# Designing a minibinder against a CdiI immunity protein

The target is the CdiI immunity protein domain-containing protein from Planotetraspora.

Target sequence: MRPTQAFPILDSVEEHVRLECMDEVVGREALRIMEEVLCVVQAAPHDTSWTAYESWEAAVADLRDHVERLRRDDLTRLSDLRLLFAPTASLQELAISNGWTGHYMSLAERFDGLSLG

Starting binder sequence: QEIIIILIKLAKKLIKKFKKKNQQNDKEIIDLTTPMIMRWMRRNFKEEDEDLEEYEDEIYKLVKKAIKKLQ

Backbone model:
């Protein structure tokens, strides 16, 4: 466990450390959102016909990959995640087709509130 | 007005999807469609969110008119 001491030696690293802390906070909230997305997708019907996904299984696999990456603090696919939440993109289409649009809008507004860049 | 045409097309597309896939009444469809269009505007226009929020009532009326024409 790293102690709660300051980072006194690096003022330019202070900015670097601050950027890393923002990514960690953002990553944790994005994880919570994505866990809810995965849960609702698995509980809802499996219509993927209006999405870019080839199948429901492909959609679930992609969502699980996002969740697993976020759990290990891997933010390399965060840009892809932003695209997934874009208006008219696959998460919105999944929600409309499968009856969870209200839940989706709540999750999407939480996601829009993240300082992702 | 090209922006208004785009918004009308988006509203009709969303309304048709809701009617095709779900048994929702018109009020539910309007209440879901309006915020989805507002979110689209926030993501696609560079204007301040406060400025775009002034349009919400007009978007609501647009969606209401569009759903009535699709009856």
């Amino acid at each position: 466990m790293r102690p709660t001491q300051a980072f006194p030696i690096l003022d330019s690293v202070e900015e670097h450390v601050r950027l890393e802390c923002m990514d960690e906070v953002v990553g944790r909230e994005a994880l919570r959102i994505m866990e809810e997305v995965l849960c609702v997708v698995q509980a809802a019907p499996h219509d993927t016909s209006w999405t870019a996904y080839e199948s429901w299984e492909a959609a679930v696999a992609d969502l699980r990959d996002h969740v697993e990456r976020l759990r290990r603090d891997d933010l390399t696919r965060l840009s892809d995640l932003r695209l997934l939440f874009a208006p008219t993109a696959s998460l919105q289409e999944l929600a409309i087709s499968n009856g969870w649009t209200g839940h989706y809008m709540s999750l999407a507004e939480r996601f829009d509130g993240l300082s992702l860049g | 007005q090209e922006i208004i045409i785009i918004l009308i097309k988006l509203a009709k597309k969303l309304i048709k999807k809701f009617k095709k896939k779900n048994q929702q009444n018109d009020k539910e469809i309007i209440d879901l469609t309006t915020p989805m269009i507002m979110r689209w505007m926030r993501r696609n226009f560079k204007e301040e969110d406060e400025d775009l929020e002034e349009y919400e009532d007009e978007i609501y009326k647009l969606v209401k008119k569009a759903i009535k024409k699709l009856q």

All structures here are computer models, and every effect on binding is predicted from them rather than measured.

## Charged residues in and beyond the binder's helices

The first variant, K17I in the binder's helix 1, makes the modelled interaction weaker. In the parent, the best design so far, Lys17 lies against the target's Glu93 and Ile96 and forms a salt bridge with Glu93. Isoleucine cannot pair with that carboxylate, which may be why the variant has no reliable docked position.

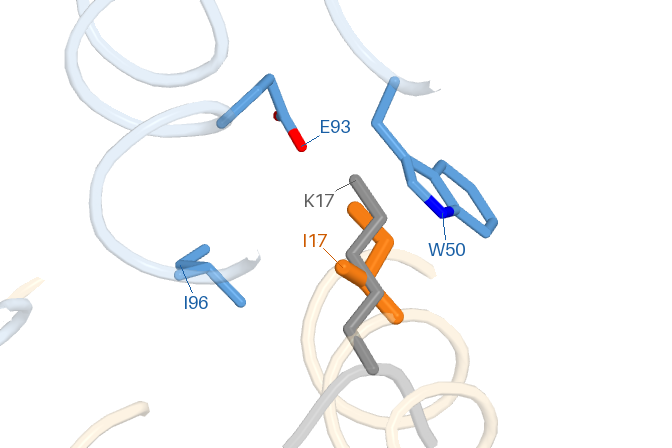
K17I near target Trp50, Glu93 and Ile96, with the old side chain in gray, the new one in orange and target residues in blue. Dashes in these pictures mark polar contacts in a single prediction; the description keeps to bonds found in a majority of the models.

R39P, in helix 2, also weakens the modelled interaction. Arg39 hydrogen-bonds to the target's Tyr104 and the backbone of Phe85, rests against Pro87, Met105 and Ala108, and forms a salt bridge with Asp112. Proline offers none of this polar chemistry and tends to kink a helix. The variant cannot be placed with confidence.

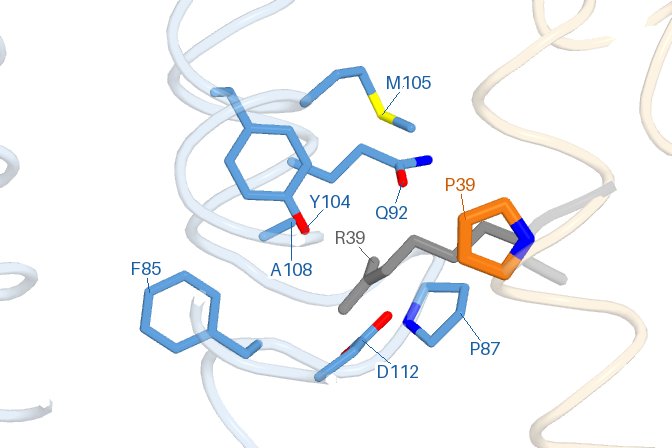
R39P laid onto the parent's pose, near target Phe85, Tyr104 and Asp112.

With E47D, in the loop after helix 2, the modelled interaction is essentially unchanged. Neither acidic side chain keeps a steady contact with the target, so the shortening probably goes unnoticed.

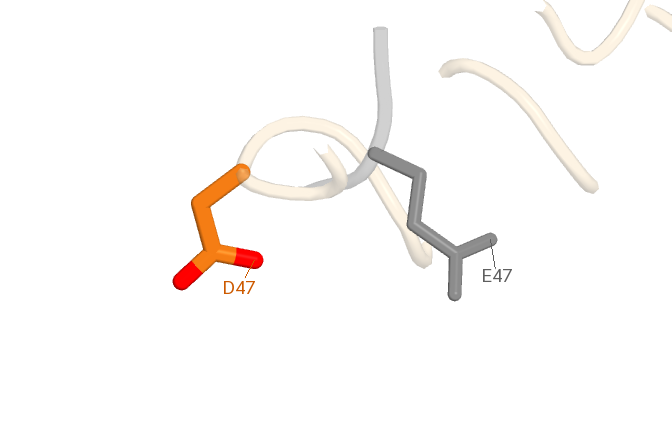
E47D with the parent laid onto the new pose, and no target residue close enough to draw.

The mutation R39D gives a weaker modelled interaction and an uncertain binding geometry. Aspartate is much shorter than arginine and has the same charge as the target's Asp112, so it is unlikely to preserve the parent's salt bridge.

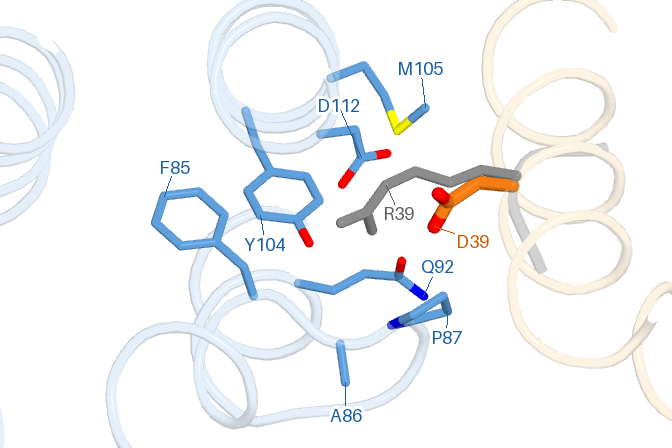
R39D laid onto the parent's pose, near target Phe85, Tyr104 and Asp112.

## The surface around target Ile96

L14I, in helix 1, leaves the modelled interaction about as it was. Both isomers merely graze the target's Gln92 and Ile96. Elsewhere, binder Arg43 settles against Asp112 and binder Lys17 loses touch with Ile96, to no evident net effect.

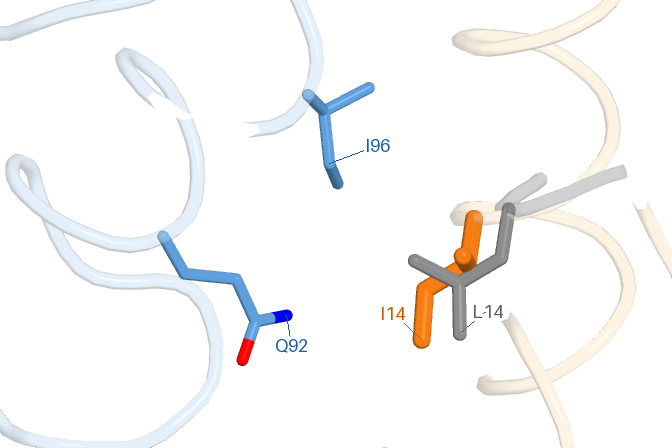
L14I beside target Gln92 and Ile96.

Combining K21E in helix 1 with L32I in helix 2 makes little difference to the modelled interaction. Lys21 forms a salt bridge with the target's Asp47 and touches Ser97. Glu21 keeps the Ser97 contact and brings a like charge near Asp47, but gains a hydrogen bond to the target's Trp50, which may compensate. Ile32 meets the target's Thr101 just as leucine does.

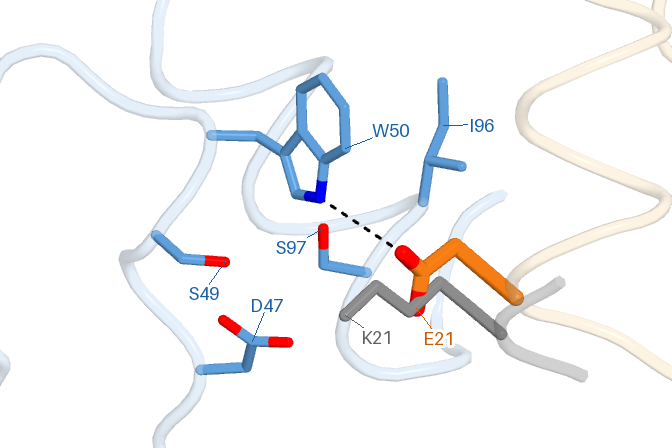
K21E near target Asp47, Trp50 and Ser97.

The next variant pairs L14I with N22L, in the loop between helices 1 and 2, and the modelled interaction again holds level. Ile14 skims the target's Gln92, while Leu22 brushes Ile96 and Ser97 where asparagine has no lasting contact. Binder Lys21 gains Ser49 and Trp50 as partners and Arg43 leans on Asp112, but Lys17 leaves Ile96 and Leu32 leaves Thr101. These changes may cancel.

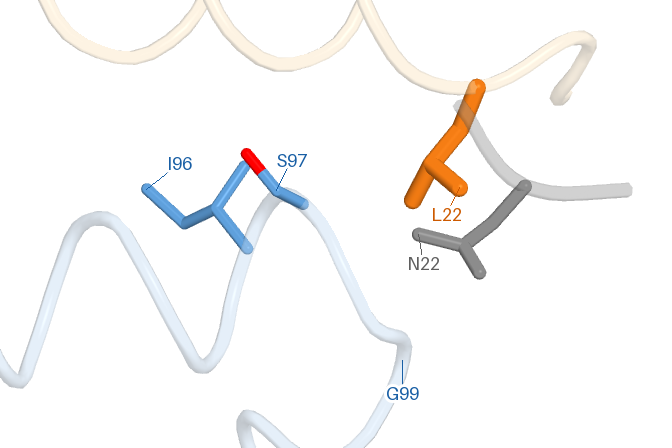
N22L near target Ile96, Ser97 and Gly99.

M36L, in helix 2, strengthens the modelled interaction. Met36 nestles among the target's Gln92, Ile96, Thr101 and Met105. Leucine makes the same contacts except that it trades Ile96 for Tyr104, and binder Lys17 also lets go of Ile96. A branched, less flexible side chain may fit this largely nonpolar patch better. This variant becomes the parent.

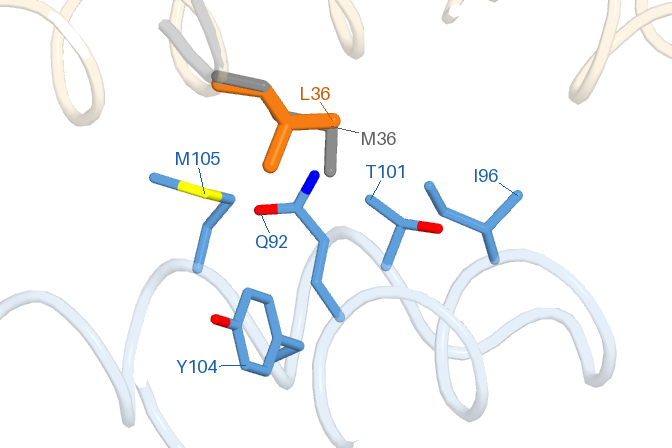
M36L among target Gln92, Ile96, Thr101, Tyr104 and Met105.

Made alone on the new parent, K21E yields a weaker modelled interaction, with no dependable pose. Giving up the salt bridge to the target's Asp47 is a plausible cost. Yet the same mutation is tolerated alongside Ile32 and Met36, so the penalty seems to depend on context.

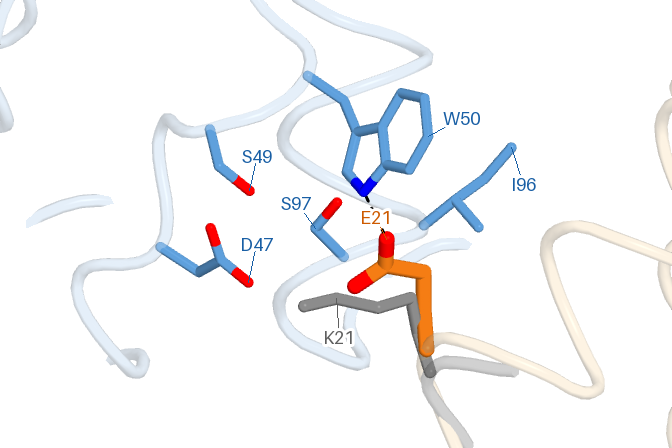
K21E near target Asp47, Ser49, Trp50 and Ser97.

## The site around target Tyr104 and Asp112

R39N makes the modelled interaction much weaker. In this parent, Arg39 still links the target's Phe85 backbone, Tyr104 and Asp112. Asparagine can donate hydrogen bonds, but it is neutral and probably too short to span these partners. Its variant finds no convincing placement.

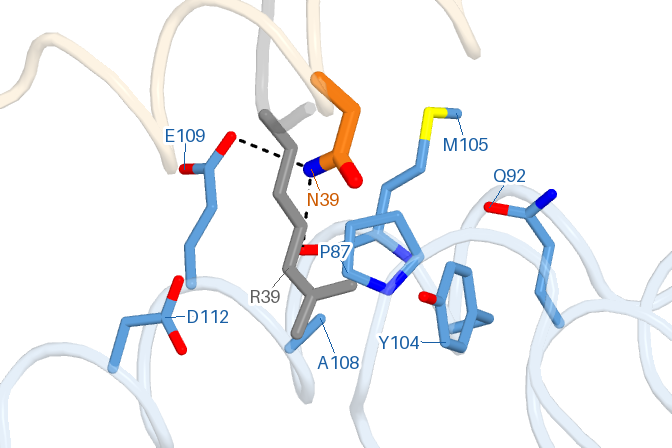
R39N near target Pro87, Tyr104, Met105 and Asp112.

The modelled interaction also weakens sharply with R39E, and the docking is again uncertain. Glutamate reaches farther than aspartate, but it too brings negative charge and hydrogen-bond acceptors to a site that appears to need a cationic donor.

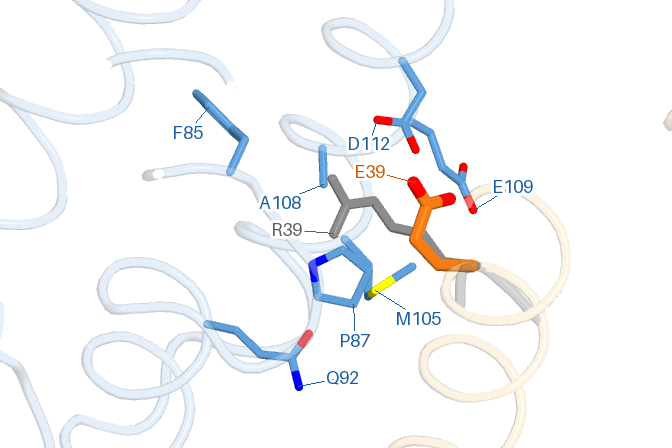
R39E laid onto the parent's pose, near target Phe85, Glu109 and Asp112.

A far weaker modelled interaction follows R39Y as well, with no trustworthy pose. Tyrosine has bulk and a hydroxyl, but cannot form a salt bridge with the target's Asp112. Every replacement tried here lacks arginine's positive charge and flexible reach, suggesting that the site depends on that combination.

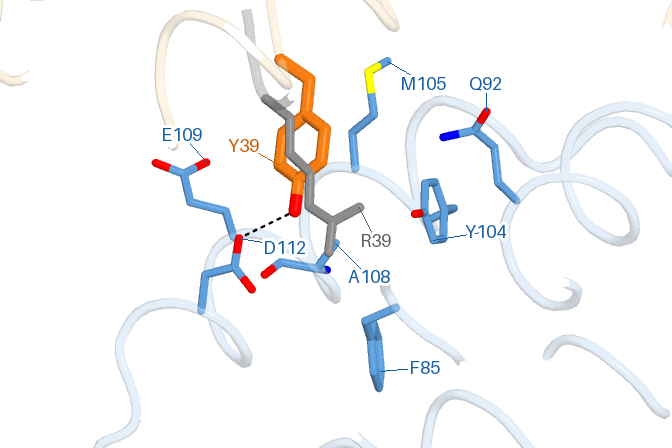
R39Y near target Phe85, Tyr104, Met105 and Asp112.

## The connecting loop and the flanking helices

With Q23Y, in the loop between helices 1 and 2, the modelled interaction becomes much stronger. Gln23 has no persistent partner, whereas Tyr23 hydrogen-bonds to the backbone of the target's Ile96. Binder Lys17 and Lys21 also come to rest against the target's Trp50. The tyrosine may anchor the loop and help seat helix 1, and it is carried forward.

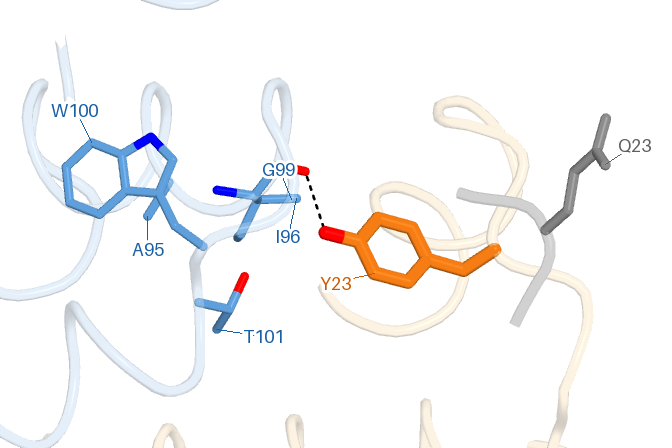
Q23Y near target Ala95, Ile96, Gly99, Trp100 and Thr101.

Adding L14I together with P35A, in helix 2, strengthens the modelled interaction greatly. Ile14 only grazes the target's Gln92, and Ala35 touches Met105 as proline does. Binder Tyr23 gives up its hydrogen bond and lies against the target's Asn98 and Gly99 instead.

Alanine restores a backbone NH and favors a regular helix, which could improve the fit. L14I has little effect on the starting design, but neither mutation is tested alone on this parent, so the gain belongs to the pair. Both are kept.

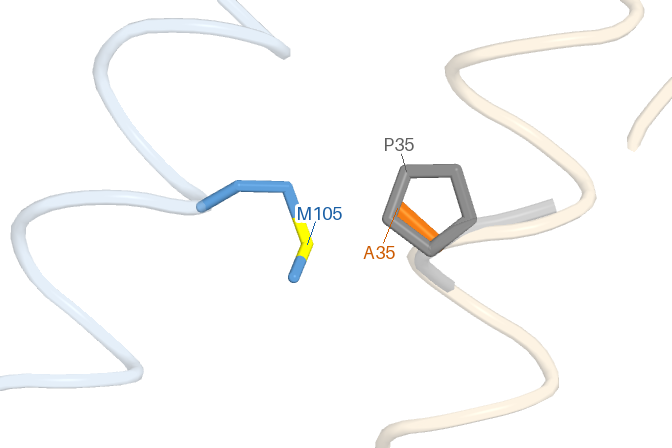
P35A beside target Met105.

## The face of helix 1 and the far end of helix 2

K17F leaves the modelled interaction far weaker. The parent's Lys17 lies along the target's Trp50 and Glu93 and pairs with the latter's charge. An aromatic ring might seem a good neighbor for tryptophan, yet no well-defined complex emerges. As with isoleucine, losing the salt bridge is a likely cause.

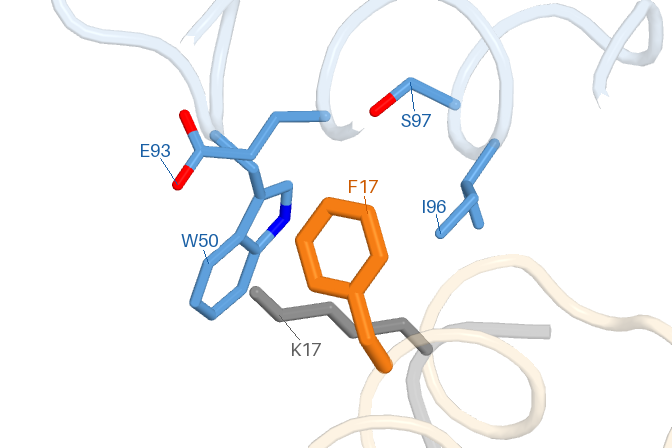
K17F near target Trp50, Glu93, Ile96 and Ser97.

Together, F18M in helix 1 and R43Y in helix 2 produce a weaker modelled interaction. Phe18 covers the target's Ile96 and Thr101, while Met18 reaches only Ile96. Tyr43 keeps arginine's contact with the target's Pro87 and adds Ala86, but forfeits the salt bridge to Asp112. Binder Tyr23 shifts from Asn98 toward Ile96 and Thr101, and binder Lys21 loses a hydrogen bond to Ser49. Either mutation could contribute.

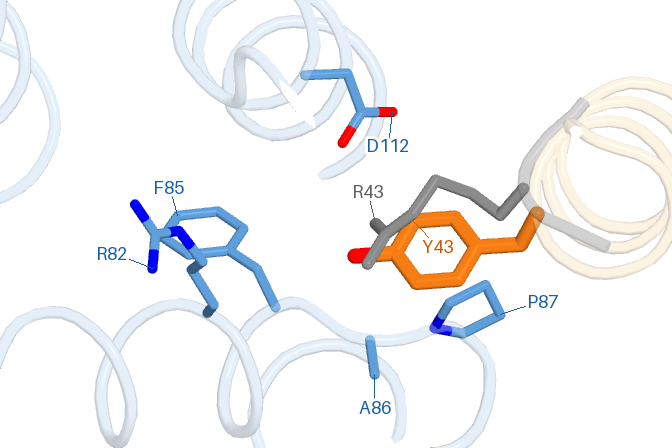
R43Y near target Ala86, Pro87 and Asp112.

F18M by itself also weakens the modelled interaction, so the preceding result need not implicate Tyr43. Here methionine touches both Ile96 and Thr101 on the target, although a flexible chain may cover them less well than a flat ring. Binder Tyr23 leaves Asn98 and Gly99 and hydrogen-bonds to Thr101 and the Ile96 backbone. Extra hydrogen bonds evidently do not guarantee stronger predicted binding.

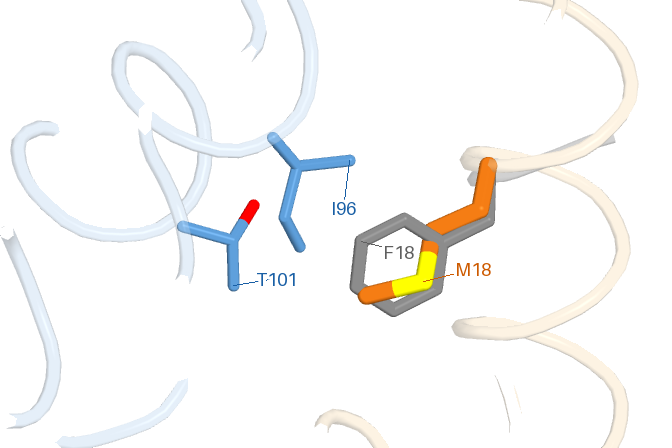
F18M beside target Ile96 and Thr101.

## The assembled interface

The best design carries L14I, Q23Y, P35A and M36L. Its modelled interaction is far stronger than that of the starting binder, and its interface is predicted with confidence.

Final binder sequence: QEIIIILIKLAKKIIKKFKKKNYQNDKEIIDLTTALIMRWMRRNFKEEDEDLEEYEDEIYKLVKKAIKKLQ

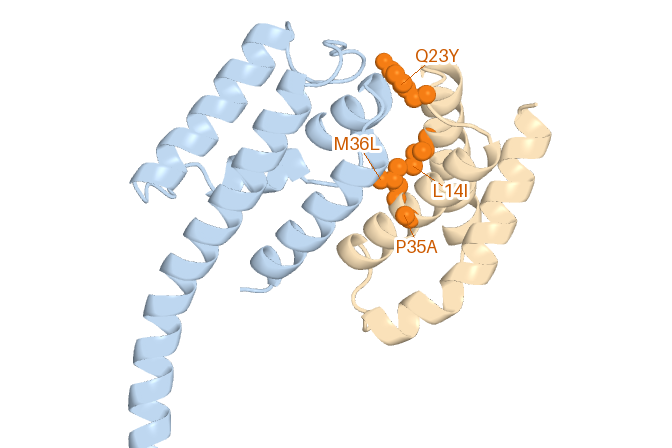
The final complex, with the target in pale blue, the binder in pale orange and the side chains that differ from the start as orange spheres.

The predictions favor a nonpolar center flanked by positive charges. At the center, binder Phe18 covers the target's Ile96 and Thr101, Leu32 meets Thr101, and Leu36 fits against Gln92, Tyr104 and Met105. Binder Tyr23 extends the interface to Asn98 and Gly99, and Ala35, favored in combination with Ile14, sits against Met105.

On one flank, binder Lys17 and Lys21 pair with the target's Glu93 and Asp47 and lie against Trp50. On the other, binder Arg39 ties together the target's Phe85 backbone, Tyr104 and Asp112. Nearby, binder Trp40 rests on Pro87, while Arg42 and Arg43 pair with Glu109 and Asp112, although their individual contributions are untested.

The models argue most clearly against replacing Arg39 or putting a hydrophobic residue at binder position 17. They also disfavor methionine at 18 and 36 and, depending on context, glutamate at 21.